Researcher: The target is a GIY-YIG domain-containing protein from the Parcubacteria group.

Target sequence: MIARKTKRYWVYILESLKDHRTYVGYTKDLEVRLTKHNSGQVKSTKHRRPLIILYKEMFQTKGEAKEKELWWKSRGGRQELKKLFY

Starting antibody Fv: VH: EVQLVESGAEVKKPGASVKVSCKASGYFFADDAIHWVRQAPGQRLEWMGWIYPGVGYTKYSQKFQDRVTITRDTSASTAYMELSSLRSEDTAIYYCARLPLVFRSSSGGEYPYDLWYWGQGTLVTVSS VL: QSALTQPASVSGSPGQSITISCTGTSSDVGLLDLVSWFQQHPGKAPKLMLYDVSKRASGVSSRFSGSKSGNTASLTISGLQAEDEADYYCSSLAKGKYYVFGGGTKLTVL

Computed backbone of the complex, before any changes:
């Protein structure tokens, strides 16, 4: 029986070592996206480099990942981030 | 396949330093933390610190911060741990391990087999 | 640096269920659901069994399960087998981005 390939969708949270604030993002290819962040190819973070990854979460569907990204960007999500890392 | 291959065993005298290497393959080295964890004979695992190799940012255990230096060479996909002012109680196996700070999965589906991967360990013996 | 507290040893007979506890504080085990469990056979590197309290790593038997209440996480092994005889360690992310390991538990299968 051949196992089906599982699509992967990522929500990730970075910390800027420059300003010590977070960035919440979504991607289908986490490695490519993180490389872009630290190479200065993402406008919103290029002046906030260097960045480290604090959190990554894998989802099977795009809808779930986008919903979780929105939650992390909310007040509730920001409060949970403080609890996790600060 | 993820692999972490550590350098060979070392014998050192008290007061010397040791530098253990950890060569990574099978994943994107820059983005996941590499941890160093040691285990003296018959003793518990003891966390020493981690590095984010892409940017070189480190966090050290308070116990080791004055004697340990963790570095990397991204072009060689290799992390290093250097422990200075060696004592006999530093005799241990030194592991590198790939451990993300936080990983979660929303489903009970496939677990990526490349998470929390350990090197084979490097025995460092400190004796006169 | 304080380790997470585990019993030094636990024993059981084949087919029995056993539980290993891992007690920390609100700054580590109780902070988040980020407890991992590792199995270590003599002379080998640790192997991940559970992560995020209760999620099994790839290829890990459903006989291994995990839970947490307050500042104490638990690993339960049902249907105990001879090959389960090993050392077991818990770990957690701690406040300030530190990591902490438990003192380890030696499981003996009688």
């Amino acid at each position: 029986m051949i196992a089906r390939k599982t699509k992967r969708y990522w929500v990730y949270i970075l910390e800027s070592l420059k300003d010590h604030r977070t960035y919440v993002g979504y991607t289908k290819d986490l490695e490519v996206r993180l490389t872009k962040h630290n190479s200065g190819q993402v406008k919103s973070t290029k002046h906030r480099r260097p960045l480290i990854i604090l959190y990554k979460e894998m989802f099977q569907t795009k809808g779930e990942a986008k919903e979780k990204e929105l939650w992390w960007k909310s007040r509730g999500g920001r409060q949970e981030l403080k609890k996790l890392f600060y | 396949e993820v692999q972490l291959v550590e350098s060979g065993a070392e014998v050192k005298k008290p007061g010397a330093s040791v530098k253990v290497s950890c060569k990574a393959s099978g994943y994107f080295f820059a983005d996941d933390a590499i941890h160093w964890v040691r285990q003296a004979p018959g003793q518990r695992l003891e966390w020493m610190g981690w590095i984010y190799p892409g940017v070189g940012y480190t966090k050290y255990s308070q116990k080791f911060q004055d004697r340990v230096t963790i570095t990397r060479d991204t072009s060689a996909s290799t992390a290093y741990m250097e422990l200075s002012s060696l004592r006999s109680e530093d005799t241990a196996i030194y592991y590198c391990a790939r451990l993300p700070l936080v990983f979660r999965s929303s489903s009970g589906g496939e677990y990526p087999y490349d998470l929390w991967y350990w090197g084979q360990g490097t025995l460092v013996t400190v004796s006169s | 640096q304080s380790a997470l507290t585990q019993p030094a040893s636990v024993s059981g007979s084949p087919g029995q269920s056993i539980t290993i506890s891992c007690t920390g504080t609100s700054s580590d085990v109780g902070l988040l659901d980020l407890v991992s469990w590792f199995q270590q056979h003599p002379g080998k590197a640790p192997k991940l069994m559970l992560y995020d309290v209760s999620k099994r790593a790839s290829g890990v038997s459903s006989r291994f399960s995990g839970s947490k209440s307050g500042n104490t996480a638990s690993l339960t092994i049902s249907g105990l087998q001879a090959e389960d005889e090993a050392d077991y360690y818990c770990s957690s992310l701690a406040k300030g981005k530190y990591y902490v390991f438990g003192g380890g538990t030696k499981l003996t299968v009688l």

Modeller: All structures and outcomes here are computed by a structure prediction model, and none has been tested experimentally.

Researcher: With each chain numbered sequentially, what does HC V55W/LC K97W do? Heavy-chain Val55 rests on target Pro50, while light-chain Lys97 forms a salt bridge with target Glu15 and touches Leu54.

Modeller: The pair is expected to reduce affinity sharply relative to the starting design, which remains our reference. HC Trp55 keeps the Pro50 contact and hydrogen-bonds to target Asn38 and the Leu51 backbone. LC Trp97 meets target Leu54 and Leu84 but cannot form the salt bridge. Lost charge pairing, added bulk or both could be responsible.

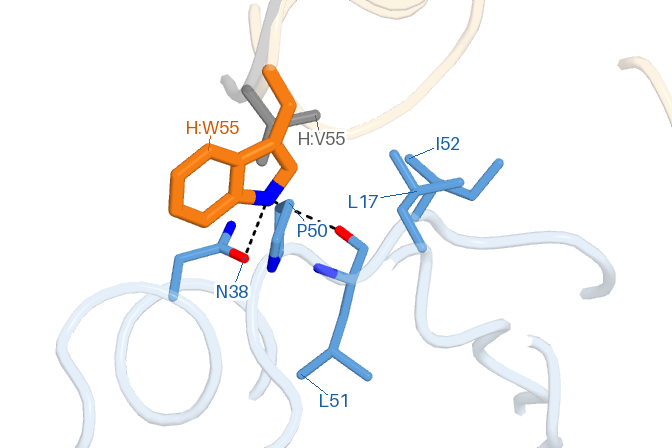
HC V55W, with the old side chain gray, the new one orange, and target residues including Asn38, Pro50 and Leu51 blue. Only one of the repeated predictions is pictured each time, with dashes for its possible hydrogen bonds; the discussion ignores those that don't recur across predictions.

Researcher: HC Asp31 only grazes target Glu31, Leu34 and Ile53. What about D31Y?

Modeller: Predicted affinity is about unchanged, so the reference stays. The tyrosine lies against target Glu31 and Leu34, but that extra contact brings no evident benefit.

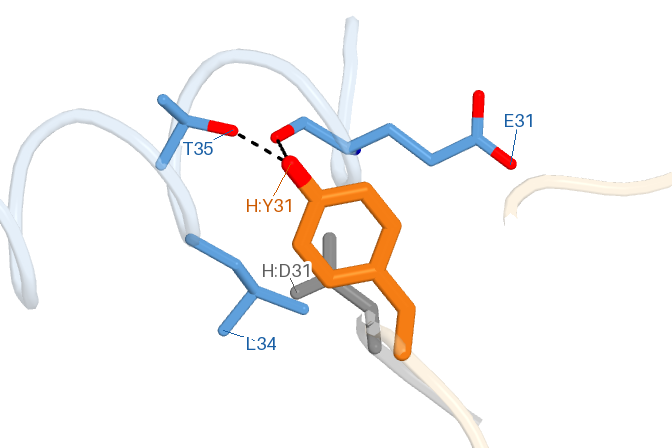
HC D31Y beside target Glu31, Leu34 and Thr35.

Researcher: Consider HC F103Y/R104S in CDR-H3. Phe103 contacts target Trp10, Lys56 and Met58. Arg104 lies along target Tyr55 and Glu57, with backbone hydrogen bonds to Lys56 and Met58.

Modeller: This variant is computed to be unfavorable. The pose shifts, with HC Tyr103 bonding to the backbone of target Leu54 and Lys56, and HC Ser105 to that of Lys56 and Met58. HC Asp32 loses its salt bridge to target Lys56. The loop seems to slip by one residue along the target strand, though neither mutation can be singled out.

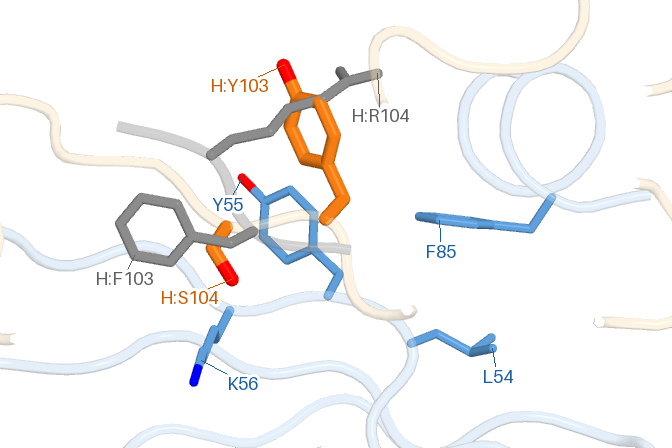
HC F103Y/R104S near target Leu54, Tyr55 and Lys56, with the old binder overlaid on the new pose.

Researcher: What if HC F103E alone replaces that ring against target Trp10, Lys56 and Met58?

Modeller: It is expected to reduce affinity. The glutamate forms a salt bridge with target Lys56 but leaves Trp10 and Met58. The charge pair probably cannot repay the lost nonpolar packing.

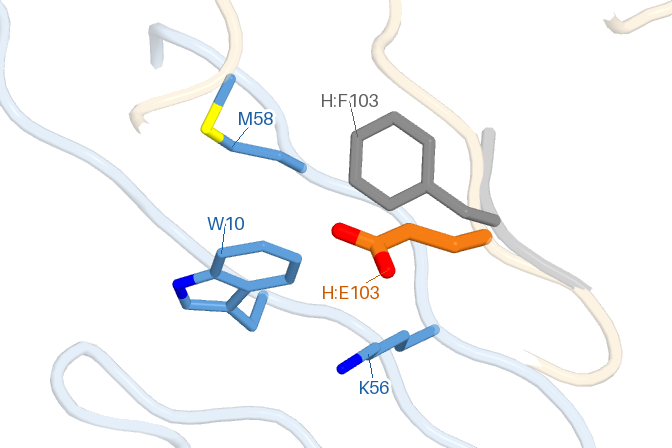
HC F103E with target Trp10, Lys56 and Met58.

Researcher: HC Ser107 touches target Gln60 and hydrogen-bonds to it. How does S107K fare?

Modeller: It is computed to be roughly neutral and is not kept. Lysine still touches Gln60 without the hydrogen bond, suggesting that this bond matters little.

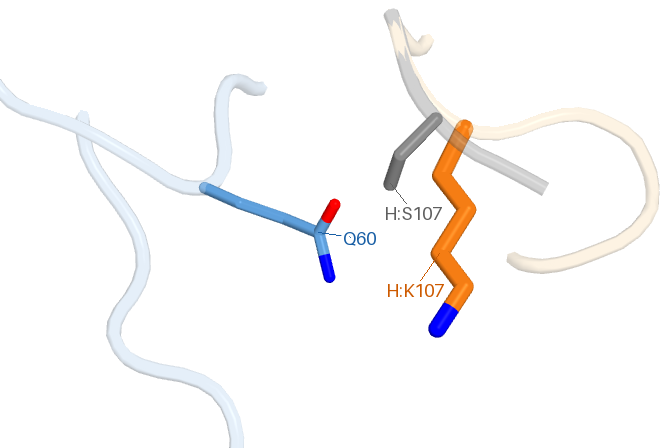
HC S107K beside target Gln60.

Researcher: Back at HC Val55, which sits on target Pro50, what does V55F do?

Modeller: The mutation is computed to be unfavorable. Phenylalanine retains target Pro50 and adds Asn38, so the contacts do not explain the decline. Together with the tryptophan variant, it hints that large rings suit this position poorly.

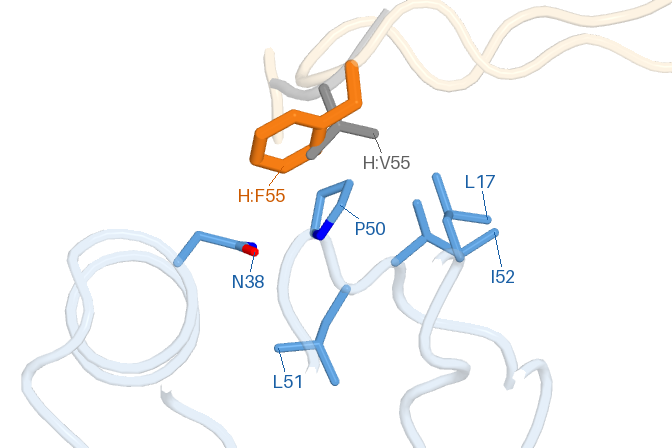
HC V55F near target Asn38 and Pro50.

Researcher: And HC R104P, where arginine contacts target Tyr55 and Glu57 and pairs with the backbone of Lys56 and Met58?

Modeller: Proline is expected to reduce affinity. The binder shifts, and the new residue merely brushes target Thr35. Proline has no backbone NH to donate and restricts the chain's shape, which likely disrupts the strand pairing.

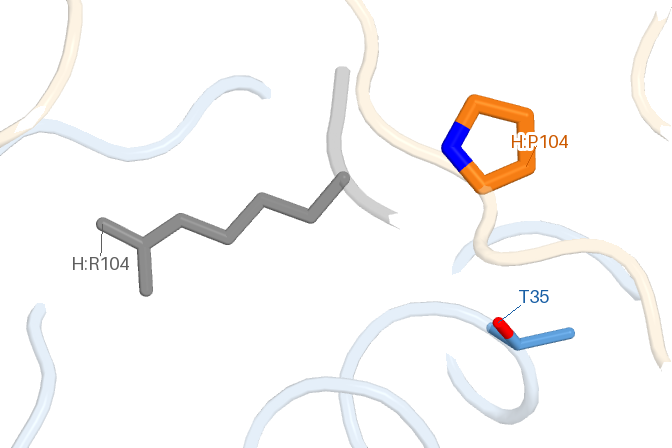
HC R104P and target Thr35, with the old binder overlaid on the new pose.

Researcher: HC F103M puts a flexible nonpolar chain where the ring meets target Trp10, Lys56 and Met58. What follows?

Modeller: The exchange is computed to be unfavorable. Methionine reaches target Trp10 and Lys56 but not Met58. Hydrophobicity alone appears insufficient, and the ring's flat, rigid shape may matter.

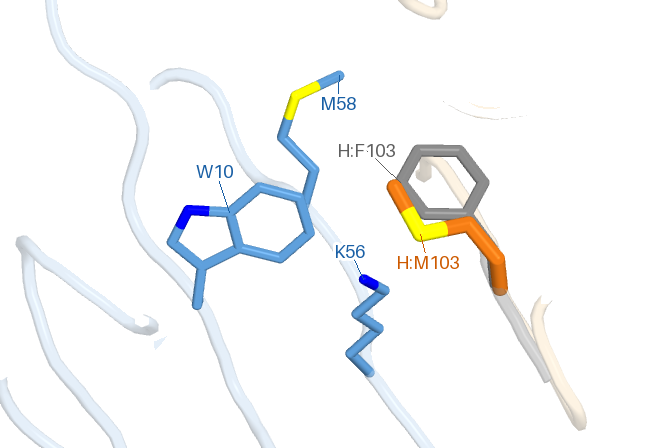
HC F103M among target Trp10, Lys56 and Met58.

Researcher: What about HC F103W/LC L32Y? It changes the same phenylalanine and a leucine that touches target Leu84.

Modeller: Together they are expected to reduce affinity. LC Tyr32 contacts target Leu84 and Phe85, but HC Trp103 keeps only Lys56. The pose moves, and HC Val102, Arg104 and Ser106 each lose backbone bonding to the target strand. Tryptophan may be too large, although the tyrosine could also contribute.

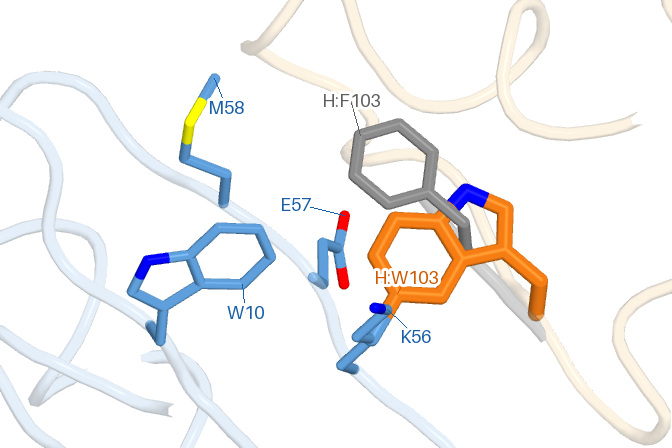
HC F103W with target Trp10, Lys56, Glu57 and Met58.

Researcher: Take HC Y52F/L115Y. Tyr52 lies against target Ile52 and Ile53 and hydrogen-bonds to the Ile53 backbone, while Leu115 hardly reaches target Lys56.

Modeller: This variant is expected to enhance affinity, and it becomes the reference. HC Phe52 keeps both isoleucine contacts without the hydrogen bond, and HC Tyr115 settles against target Trp10 and Lys56. HC Asp31 also gains a salt bridge to that lysine. The tyrosine may fill underused space, but the two mutations' contributions cannot be separated.

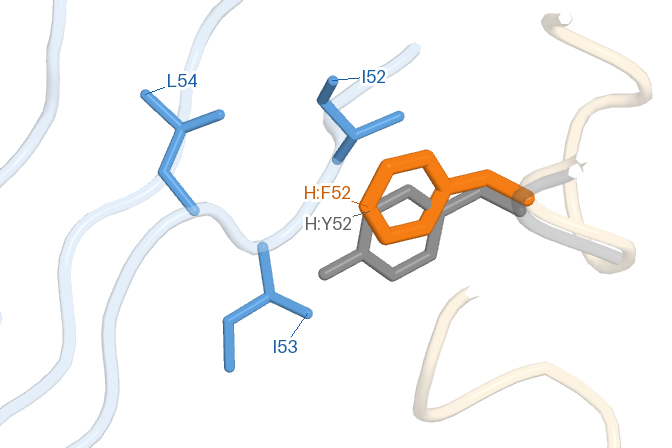
HC Y52F beside target Ile52, Ile53 and Leu54.

Researcher: On this reference, what does HC R104S do alone? Arginine still lies along target Tyr55 and Glu57, with its backbone bonded to Lys56 and Met58.

Modeller: Serine is computed to be unfavorable. It preserves the backbone bonds and the contact with target Glu57 but loses Tyr55. The side chain therefore seems to matter too, perhaps through its reach and its positive charge near the glutamate.

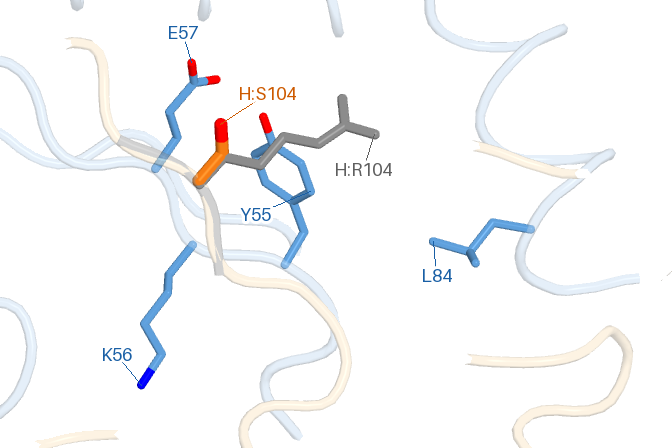
HC R104S with target Tyr55, Lys56 and Glu57.

Researcher: How about HC S105R/S106R? Ser105 skims target Glu57 and Met58, while Ser106 pairs with the Met58 backbone and touches Phe59.

Modeller: That combination is computed to be strongly unfavorable. In a shifted pose, HC Arg105 makes the contacts that HC Arg104 has in the reference, and HC Arg106 leans on target Met58. HC Val102 loses its backbone bonds to target Leu54 and Lys56, and HC Leu101 leaves Leu54. The loop again appears to fall out of register.

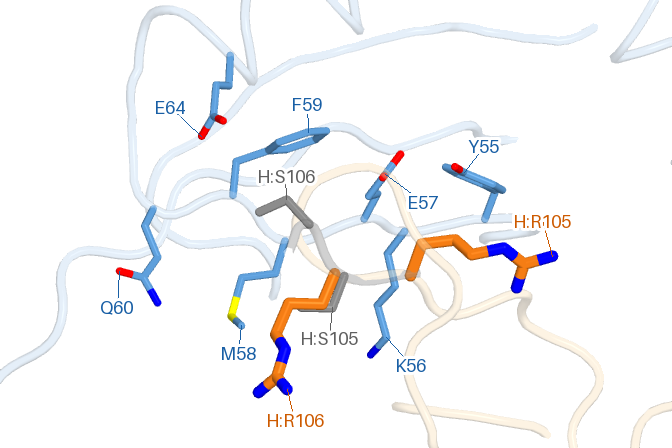
HC S105R/S106R along target Tyr55 through Gln60.

Researcher: HC Tyr111 has only a glancing contact with target Met58. Does Y111H matter?

Modeller: It is expected to leave affinity much the same, so tyrosine stays. Histidine just grazes target Arg4, and neither ring seems engaged enough here to make a difference.

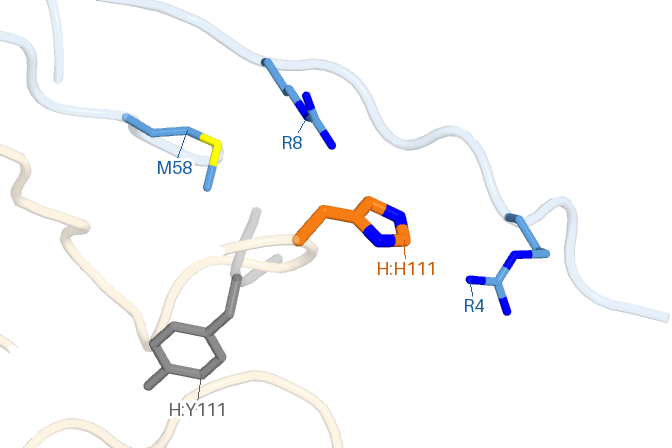
HC Y111H near target Arg4, Arg8 and Met58.

Researcher: How does HC F103E behave in the current reference, where the ring contacts target Trp10 and Lys56?

Modeller: Here too it is expected to reduce affinity. Glutamate gives up target Trp10 and forms a salt bridge with Lys56, while HC Asp31 loses its own bridge to that lysine. The variant seems to sacrifice packing merely to exchange one charge partner for another.

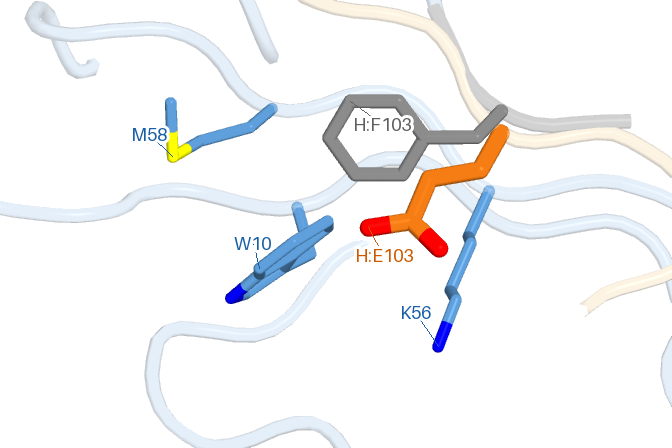
HC F103E beside target Trp10, Lys56 and Met58.

Researcher: LC Gly30, in CDR-L1, has no consistent contact with the target. What does G30R do?

Modeller: It is computed to be favorable and joins the reference. Arginine lies against target Lys83 and Leu84 and hydrogen-bonds to their backbone, while LC Leu31 and Leu32 lose their contacts there. Those target residues sit near the end of a helix, where free carbonyls plausibly welcome a positive hydrogen-bond donor.

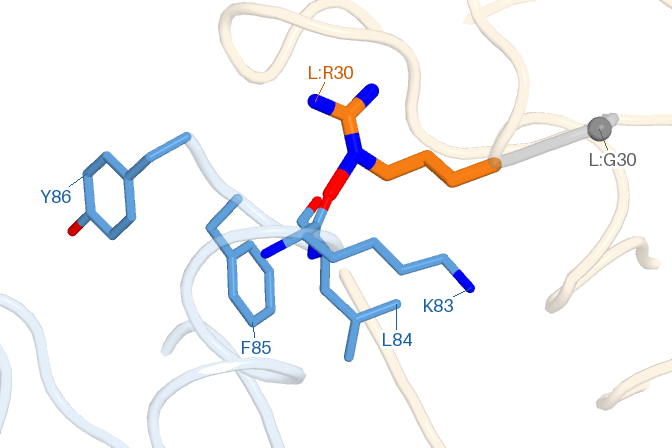
LC G30R near target Lys83 and Leu84, with the old binder overlaid on the new pose.

Researcher: Which design is best overall?

Modeller: The one carrying HC Y52F/L115Y and LC G30R. Together these mutations are expected to enhance affinity greatly over the start, and the interface is predicted with confidence.

Final sequence: VH: EVQLVESGAEVKKPGASVKVSCKASGYFFADDAIHWVRQAPGQRLEWMGWIFPGVGYTKYSQKFQDRVTITRDTSASTAYMELSSLRSEDTAIYYCARLPLVFRSSSGGEYPYDYWYWGQGTLVTVSS VL: QSALTQPASVSGSPGQSITISCTGTSSDVRLLDLVSWFQQHPGKAPKLMLYDVSKRASGVSSRFSGSKSGNTASLTISGLQAEDEADYYCSSLAKGKYYVFGGGTKLTVL

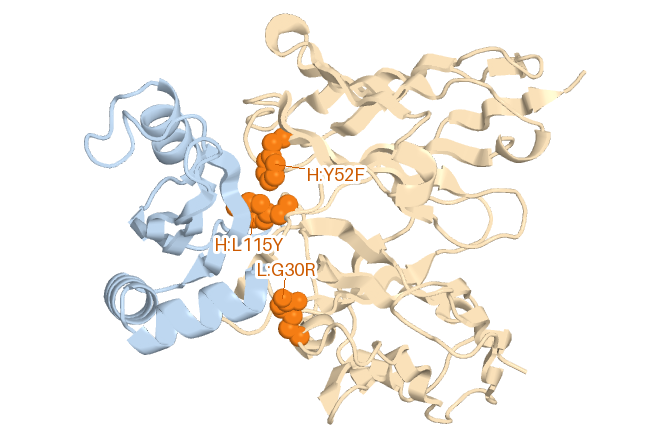
The whole final complex, with the target pale blue, the binder pale orange and side chains that differ from the start as orange spheres.

Researcher: What does this target want from a binder?

Modeller: The predictions favor a CDR-H3 whose backbone, at HC Val102, Arg104 and Ser106, pairs with the target strand from Leu54 to Met58. Among the residues tried, they prefer phenylalanine at HC 103, against target Trp10 and Lys56, and a long, positive arginine at HC 104, along target Tyr55 and Glu57.

Around that core, they favor arginine at LC 30 for the target's helix end, a compact valine at HC 55, and the aromatic combination of HC Phe52 and Tyr115. The best model also has salt bridges from HC Asp31 and Asp32 to target Lys56 and from LC Lys97 to target Glu15, though their individual value is not isolated. HC 107 and 111 appear tolerant of the changes tried.

The predictions argue against proline or serine at HC 104, paired arginines at HC 105 and 106, bulky rings at HC 55, and trading the packing of HC Phe103 for a salt bridge.